# Nanobody replacements at the interface with a plasmid stabilization protein

The target was a bacterial plasmid stabilization protein.

Target sequence: MYKIILHKHVIKFYKKAVRDRQDRIEKAIADISENPYHGIHIKKLQGELSTMYRYRIGGVRILYEIHEEIKTVRIKVIESRGQVYK

Starting nanobody, numbered sequentially along the chain: QVQLQESGGGLEQAGDSLRLSCAASGLTLSDYNMGWFRQAPGKEREFVAYIIDIFGKTYYTNSVKGRFTISRDNAKNTVYLQMNSLKPEDTAVYYCARSPSDILGIRPEDFDYWGQGTQVTVSS

Structure prediction before any mutation:
Amino acid sequence: MYKIILHKHVIKFYKKAVRDRQDRIEKAIADISENPYHGIHIKKLQGELSTMYRYRIGGVRILYEIHEEIKTVRIKVIESRGQVYK
Amino acid sequence: QVQLQESGGGLEQAGDSLRLSCAASGLTLSDYNMGWFRQAPGKEREFVAYIIDIFGKTYYTNSVKGRFTISRDNAKNTVYLQMNSLKPEDTAVYYCARSPSDILGIRPEDFDYWGQGTQVTVSS
């Protein structure tokens, strides 16, 4: 089980979200913590973002980095559908 | 002195219930994740129960699910562990701990403040 570190933007996005979206974000973080490399919703990104992974569920996309040596995942970005990066 | 103070430990029989309390003085428990850990003799300190502040949700290690309940009273600056259906394997020193709200982890090193512990002993 990986430690999760939430970027401030991620916390703000979660707090603004409606309950249904909050539930999806919570599930996503739980899935990432259990296995950040593999899952039906998980994909390793390519190109300039090749150090990052993406979790997608419903209208929510989550971008994160894995720091395996310290068994930690940094959740860097959460966005609504069609808004990816930054 | 600023500290987390556990209380409520003692000697119980299998099947009994016990409630542990963790009161904070000189520091606030609001806006932090709160957890209970335990350490049996000769073993590593292990995760028992956790409240994730940002989600307002509780998590438990498998061996205590359905028997233990963690709760928080922010007005009293206190966290509780209700322990039902106690078993001899629950015998340990129980520790209350706090972690920053942006860090979600269940390892002891993920927590930055610790109580001194309270002994729970369950006889068969």

All structures and binding changes came from a computational model of the interface, and none was measured.

## The CDR3 backbone and the contacts around target Glu26

Per the model, replacing binder Asp102 with Val probably impaired recognition of the target severely. In the starting design, this CDR3 residue formed a backbone-to-backbone hydrogen bond with target Leu6, whereas the candidate could not be placed reliably. Valine has the same backbone groups, so that bond alone did not explain the result. The starting design remained the template, the best design so far and the basis for the next candidate.

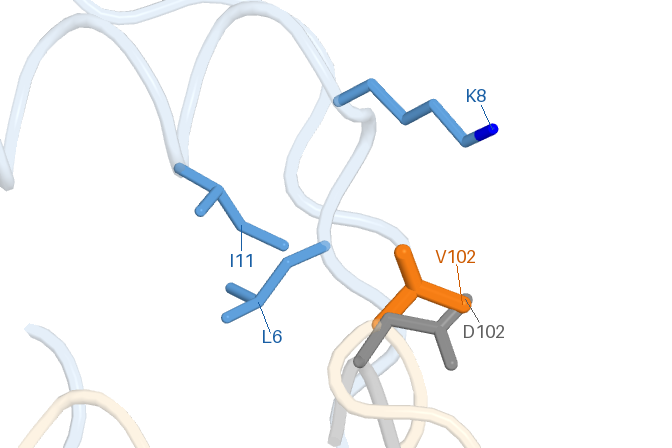
Binder Asp102 to Val near target Leu6, Lys8 and Ile11, with the old side chain in gray, the new one in orange and target residues in blue. The close-ups each come from a single predicted structure, whose polar contacts are dashed; the discussion ignores those that don't recur across predictions.

Phe55 to Asn with Gly105 to Pro in the binder produced much looser predicted binding than the template. Phe55, in CDR2, had rested against the target's helical residues Tyr14, Glu26 and Ile29, while Gly105, in CDR3, only grazed target Lys3. No dependable complex emerged. Either the loss of the aromatic surface or proline's restriction of the loop could have been responsible.

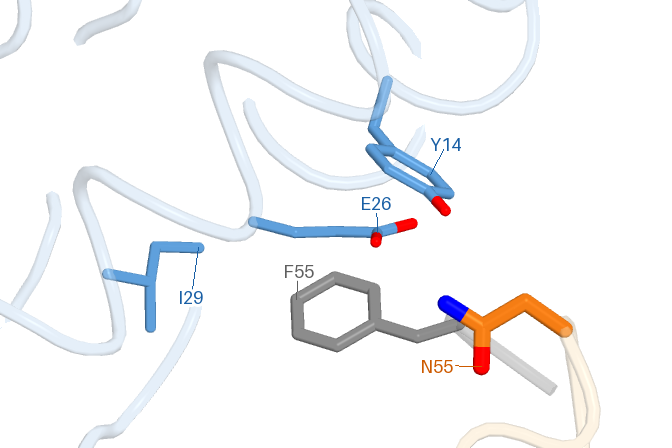
Binder Phe55 to Asn, overlaid on the template pose, with target Tyr14, Glu26 and Ile29.

The binder's Lys57 to Asn variant showed far poorer predicted binding. This CDR2 lysine had lain against target Glu26 and formed a salt bridge with it, despite the nearby positive charge of target Arg19. With the shorter, neutral asparagine, the binder's position became uncertain, suggesting that the salt bridge was worth more than any relief from repulsion.

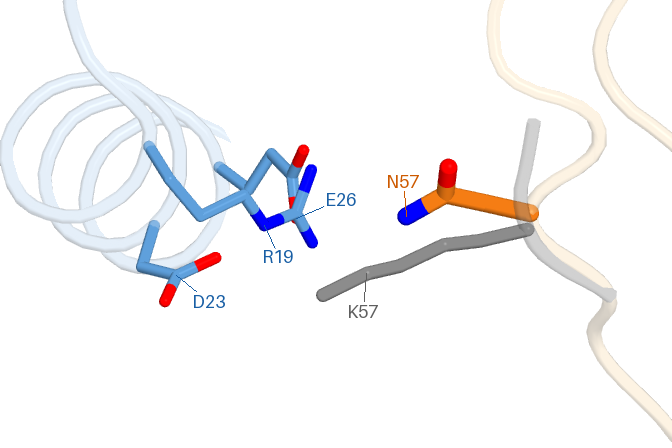
Binder Lys57 to Asn, overlaid on the template pose, with target Arg19, Asp23 and Glu26.

## The target's N-terminal strand and adjoining surfaces

Binder Ile103 to Val with Leu104 to Phe was predicted to be a large impairment. In the template's CDR3, Ile103 contacted target Lys3, while Leu104 lay against target Ile4 and Leu6 and made a backbone hydrogen bond with Ile4. The candidate had no well-defined binding mode. A bulky ring may have disturbed the backbone pairing, although the two replacements were not separated.

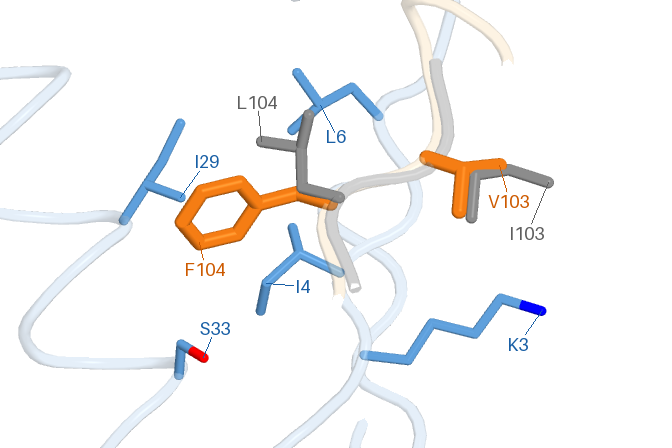
Binder Leu104 to Phe and Ile103 to Val, with target Lys3, Ile4, Leu6, Ile29 and Ser33.

According to the model, binder Ile103 to Asn with Ile106 to Arg probably weakened recognition greatly. These CDR3 isoleucines had met target Lys3 and, marginally, Met1, respectively, and the candidate gave no trustworthy arrangement. Asparagine offers less nonpolar surface to the lysine's hydrocarbon stem, and arginine adds positive charge to a loop beside that lysine. Either may have contributed.

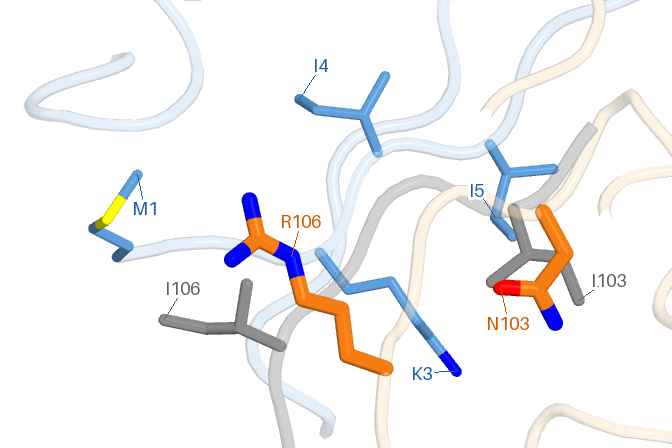
Binder Ile103 to Asn and Ile106 to Arg, with target Met1, Lys3, Ile4 and Ile5.

Compared with the template, binder Ile54 to Met with Asp110 to Gly produced much looser modelled binding. Ile54, in CDR2, had made hydrophobic contact with target Leu6 and Ile11, and Asp110, in CDR3, had formed a salt bridge with target Lys3. The candidate did not dock convincingly. Glycine cannot supply that bridge, but the more flexible methionine may also have carried a cost.

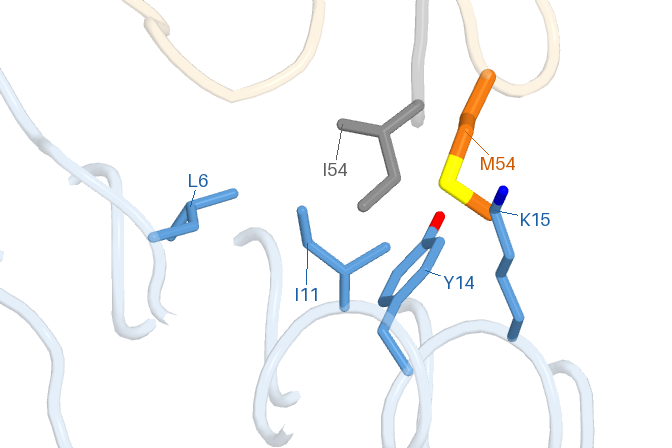
Binder Ile54 to Met, overlaid on the template pose, with target Leu6, Ile11, Tyr14 and Lys15.

The binder variant combining Ile106 to Thr and Asp110 to Lys showed far poorer computed binding. Its contacts could not be assigned reliably. Ile106 had only brushed target Met1, whereas Asp110 had paired with target Lys3. Turning that attraction into repulsion seemed the likelier cause, though it was not tested alone.

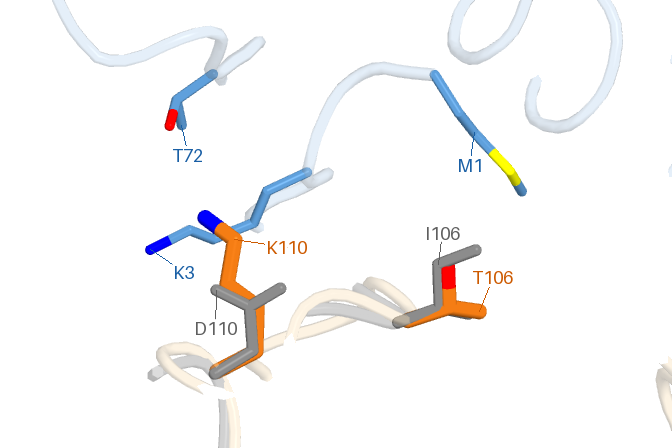
Binder Asp110 to Lys and Ile106 to Thr, overlaid on the template pose, with target Met1, Lys3 and Thr72.

For binder Phe55 to Trp with Asp110 to Tyr, the prediction was a severe impairment, with no settled position on the target. Tryptophan may have been too large for the site that Phe55 occupied against target Tyr14, Glu26 and Ile29. Tyrosine also removed the negative charge facing target Lys3, so the effect of ring size remained unresolved.

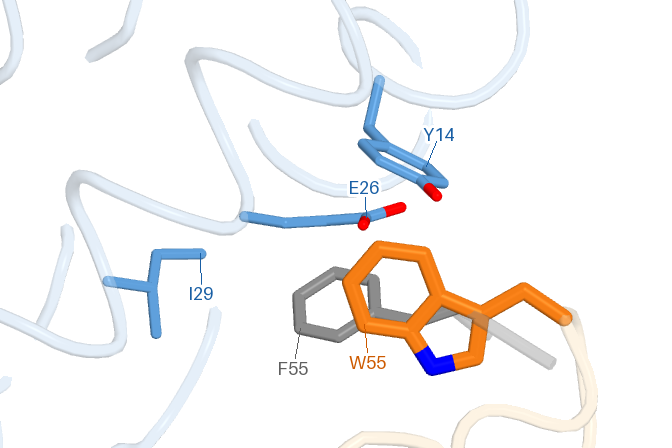
Binder Phe55 to Trp, overlaid on the template pose, with target Tyr14, Glu26 and Ile29.

Per the model, binder Asp102 to Leu with Arg107 to Tyr probably caused a large loss of recognition. The original CDR3 residues had formed hydrogen bonds to the backbones of target Leu6 and Lys71, respectively, and the new complex was too uncertain to interpret. Both nonpolar residues tried at position 102 had now accompanied a large loss, although here the tyrosine could also have been responsible.

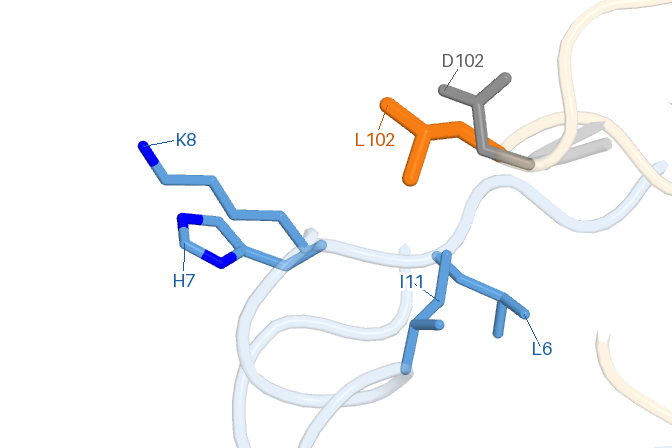
Binder Asp102 to Leu, with target Leu6, His7, Lys8 and Ile11.

Arg107 to Ser alone in the binder produced much looser predicted binding than the template. It removed a positive charge close to target Lys3, which might have been expected to help, yet no reliable complex formed in the model. Serine may have been too short to reach the backbone of target Lys71 or to support the shape of CDR3.

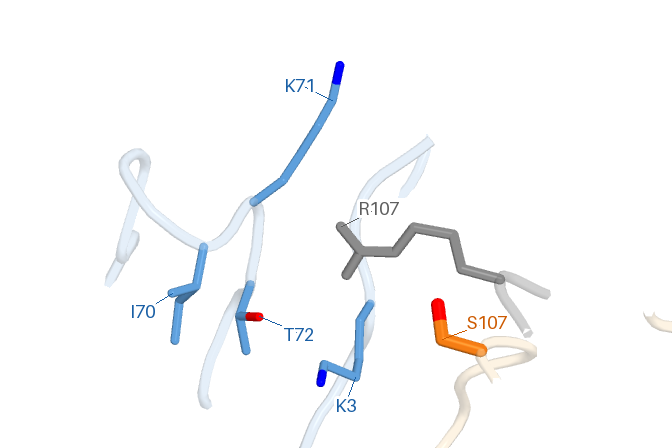
Binder Arg107 to Ser, with target Lys3, Ile70, Lys71 and Thr72.

The binder's Ile103 to Leu variant showed far poorer modelled binding. Contact with target Lys3 gave way to an ill-defined interface, even though the two side chains are isomers. Isoleucine branches at the beta carbon, which favors an extended backbone, and this may have helped align CDR3 with the target strand. None of the replacements up to this point was carried forward.

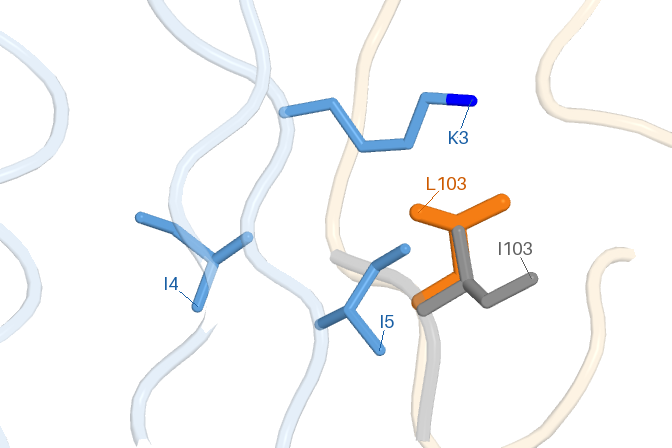
Binder Ile103 to Leu, overlaid on the template pose, with target Lys3, Ile4 and Ile5.

## CDR2 against the helical surface

Binder Ile54 to Leu with Gly56 to Glu was a predicted improvement. Whereas Ile54 had contacted target Leu6 and Ile11, Leu54 lay against the helical residues Ile11, Tyr14 and Lys15. Neither glycine nor glutamate at position 56 made a persistent target contact. Leucine branches farther from the backbone and may have fitted the helix better, but an indirect contribution from Glu56 could not be excluded. This candidate became the template.

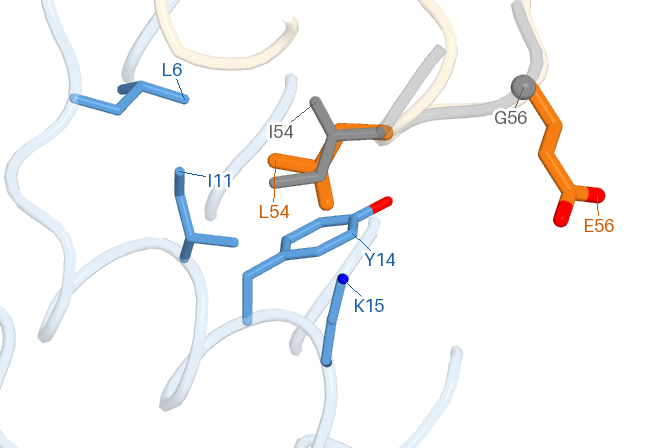
Binder Ile54 to Leu and Gly56 to Glu, with target Leu6, Ile11, Tyr14 and Lys15.

The model indicated that Leu54 to Met in the new template probably impaired recognition severely. Methionine kept the contacts with target Ile11 and Tyr14 but lost the one with Lys15. Because isoleucine, leucine and methionine are all hydrophobic and similar in size, the site appeared to discriminate by shape. Leu54 was retained.

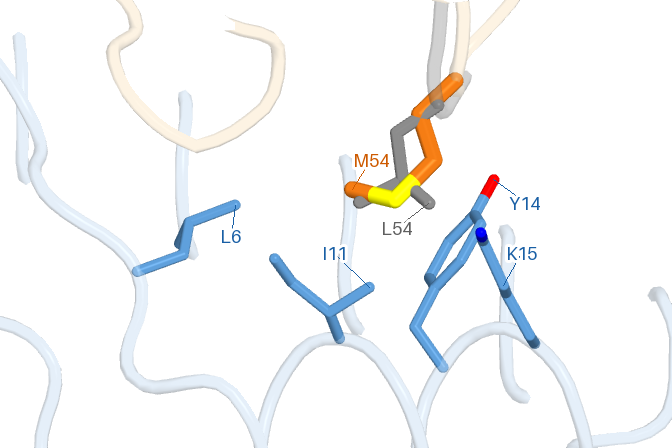
Binder Leu54 to Met, with target Leu6, Ile11, Tyr14 and Lys15.

Relative to the template, binder Phe55 to Lys produced much looser computed binding. Lysine could in principle have paired with target Glu26, but the model found no convincing placement for the candidate. As with the earlier asparagine, the broad nonpolar face presented to target Tyr14 and Ile29 was missing, which plausibly outweighed any charge attraction.

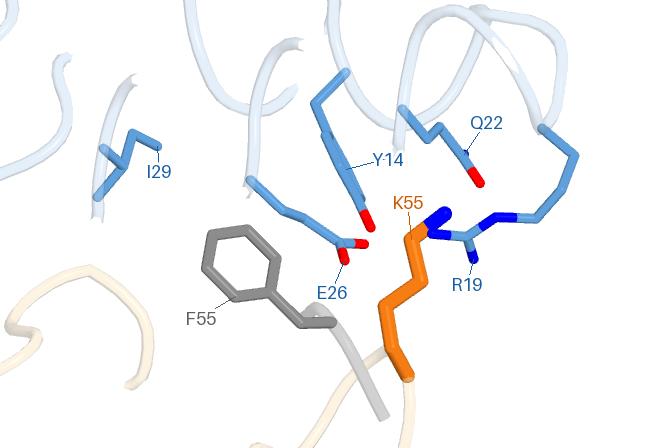
Binder Phe55 to Lys, overlaid on the template pose, with target Tyr14, Arg19, Gln22, Glu26 and Ile29.

## CDR3 beside target Lys3 and Ile4

The binder variant with Leu104 to Asn and Gly105 to Pro showed far poorer predicted binding. Leu104 had contacted target Ile4 and Leu6 and Gly105 had skimmed Lys3, but the candidate's orientation was unresolved. Asparagine is a poor match for hydrophobic neighbors, and proline may have distorted the adjacent backbone bond to Ile4. Both candidates containing Pro105 fared badly, though neither isolated it.

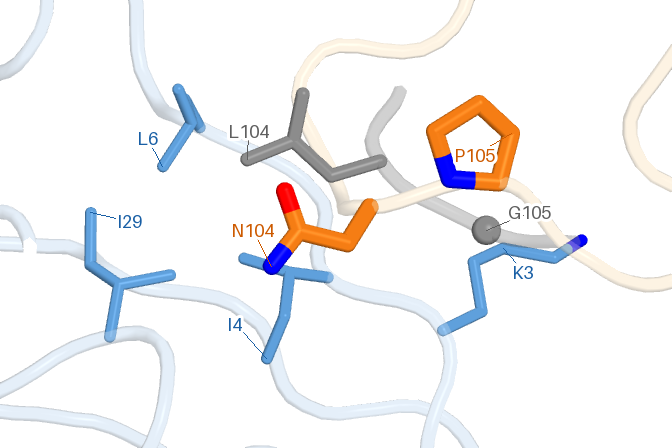
Binder Leu104 to Asn and Gly105 to Pro, overlaid on the template pose, with target Lys3, Ile4, Leu6 and Ile29.

For binder Asp110 to Asn, the model pointed to a probable impairment. Asparagine still rested against target Lys3 but no longer formed a salt bridge. Since the replacement nearly preserved size and shape, it gave the clearest evidence that the negative charge itself was useful. The template kept Asp110.

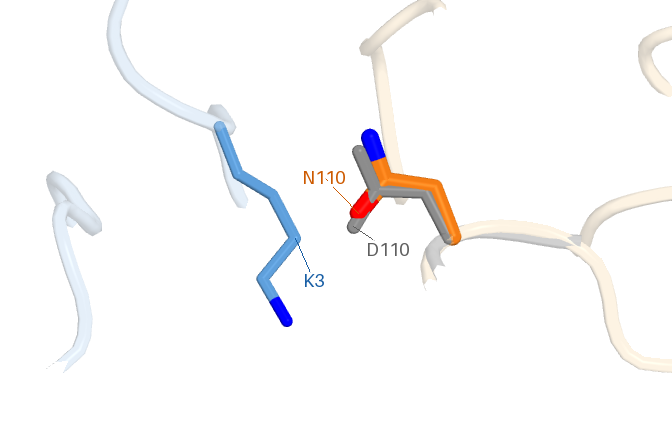
Binder Asp110 to Asn, with target Lys3.

Per the model, binder Ile103 to Val with Leu104 to Ile probably enhanced recognition of the target. Val103 maintained contact with target Lys3, and Ile104 kept the backbone hydrogen bond to Ile4 while losing leucine's packing against Ile4 and Leu6. The contacts therefore did not explain the gain. Two beta-branched residues may have favored the extended shape needed for strand pairing. The result also cast suspicion on Phe104 in the earlier Val103 candidate, although that had a different template. Both replacements were carried forward.

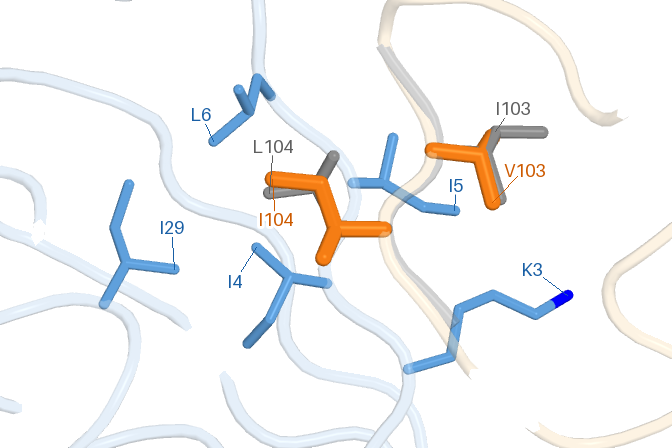
Binder Leu104 to Ile and Ile103 to Val, with target Lys3, Ile4, Ile5, Leu6 and Ile29.

## The flanks of the CDR2 and CDR3 contacts

Thr58 to Pro in the binder produced tighter predicted binding than the template. Neither residue at this CDR2 position touched the target consistently, but neighboring Lys57 gained a salt bridge with target Asp23. Proline restricts the backbone and may have held the lysine where it could reach both Asp23 and Glu26. This candidate became the template.

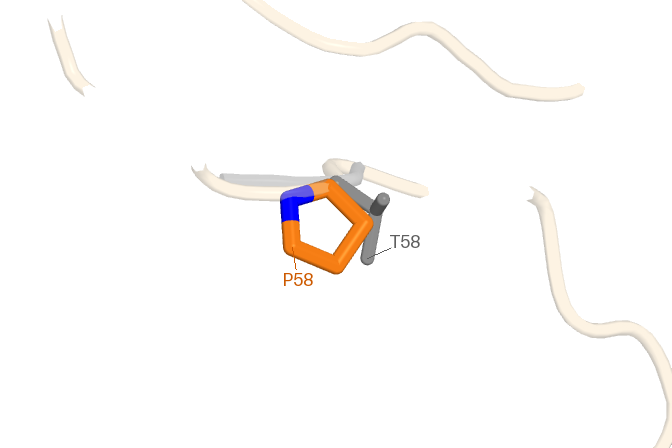
Binder Thr58 to Pro, with no target residue close enough to be drawn.

The binder variant with Asp102 to Glu and Ile106 to Phe showed poorer modelled binding. Glu102 preserved the backbone hydrogen bond with target Leu6 and also packed against that residue, while Phe106 made fuller contact with target Met1 than isoleucine had. The added contacts did not account for the decline, which could not be assigned to either replacement. Neither was kept.

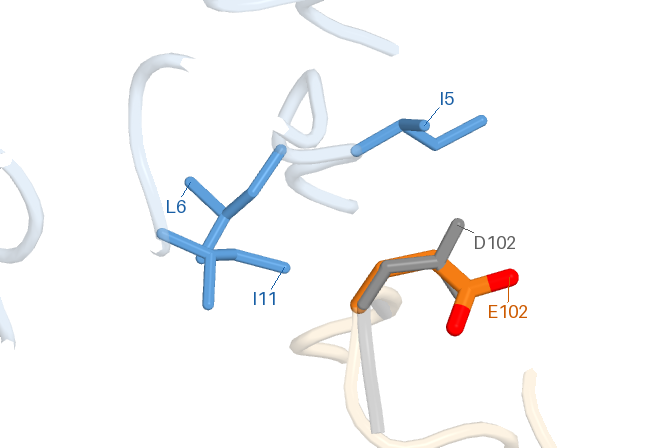
Binder Asp102 to Glu, with target Ile5, Leu6 and Ile11.

## The interface as a whole

The best design combined Ile54 to Leu, Gly56 to Glu, Thr58 to Pro, Ile103 to Val and Leu104 to Ile. It was predicted to bind far better than the starting nanobody, and its interface was modelled with confidence.

Final sequence: QVQLQESGGGLEQAGDSLRLSCAASGLTLSDYNMGWFRQAPGKEREFVAYIIDLFEKPYYTNSVKGRFTISRDNAKNTVYLQMNSLKPEDTAVYYCARSPSDVIGIRPEDFDYWGQGTQVTVSS

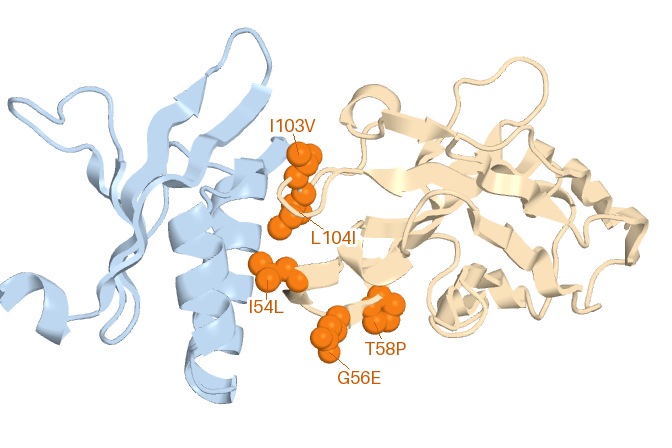
The whole final complex, with the target in pale blue, the binder in pale orange and side chains that differ from the start as orange spheres.

On the target's helical surface, the predictions favored closely fitted hydrophobic residues beside a positive charge. Binder Leu54 met target Ile11, Tyr14 and Lys15, binder Phe55 covered target Tyr14, Glu26 and Ile29, and binder Lys57 bridged to target Asp23 and Glu26. Pro58 appeared to help indirectly, while Glu56 was never assessed apart from Leu54.

Along the target strand, the predictions favored backbone hydrogen bonds from binder Asp102 and Ile104 to target Leu6 and Ile4, beta-branched side chains at binder positions 103 and 104, and a negative charge at 110 facing target Lys3. They also favored keeping binder Arg107, although its hydrogen bond to target Lys71 was absent from the final interface and its role remained unclear.

Single replacements in the binder argued against methionine at 54, lysine at 55, valine at 102, leucine at 103, serine at 107 and loss of charge at 57 or 110. Paired replacements cast less certain doubt on asparagine or tryptophan at 55, phenylalanine or asparagine at 104, and proline at 105. Overall, the predictions favored preserving the salt bridges and backbone pairing while refining side-chain shape, rather than adding bulk.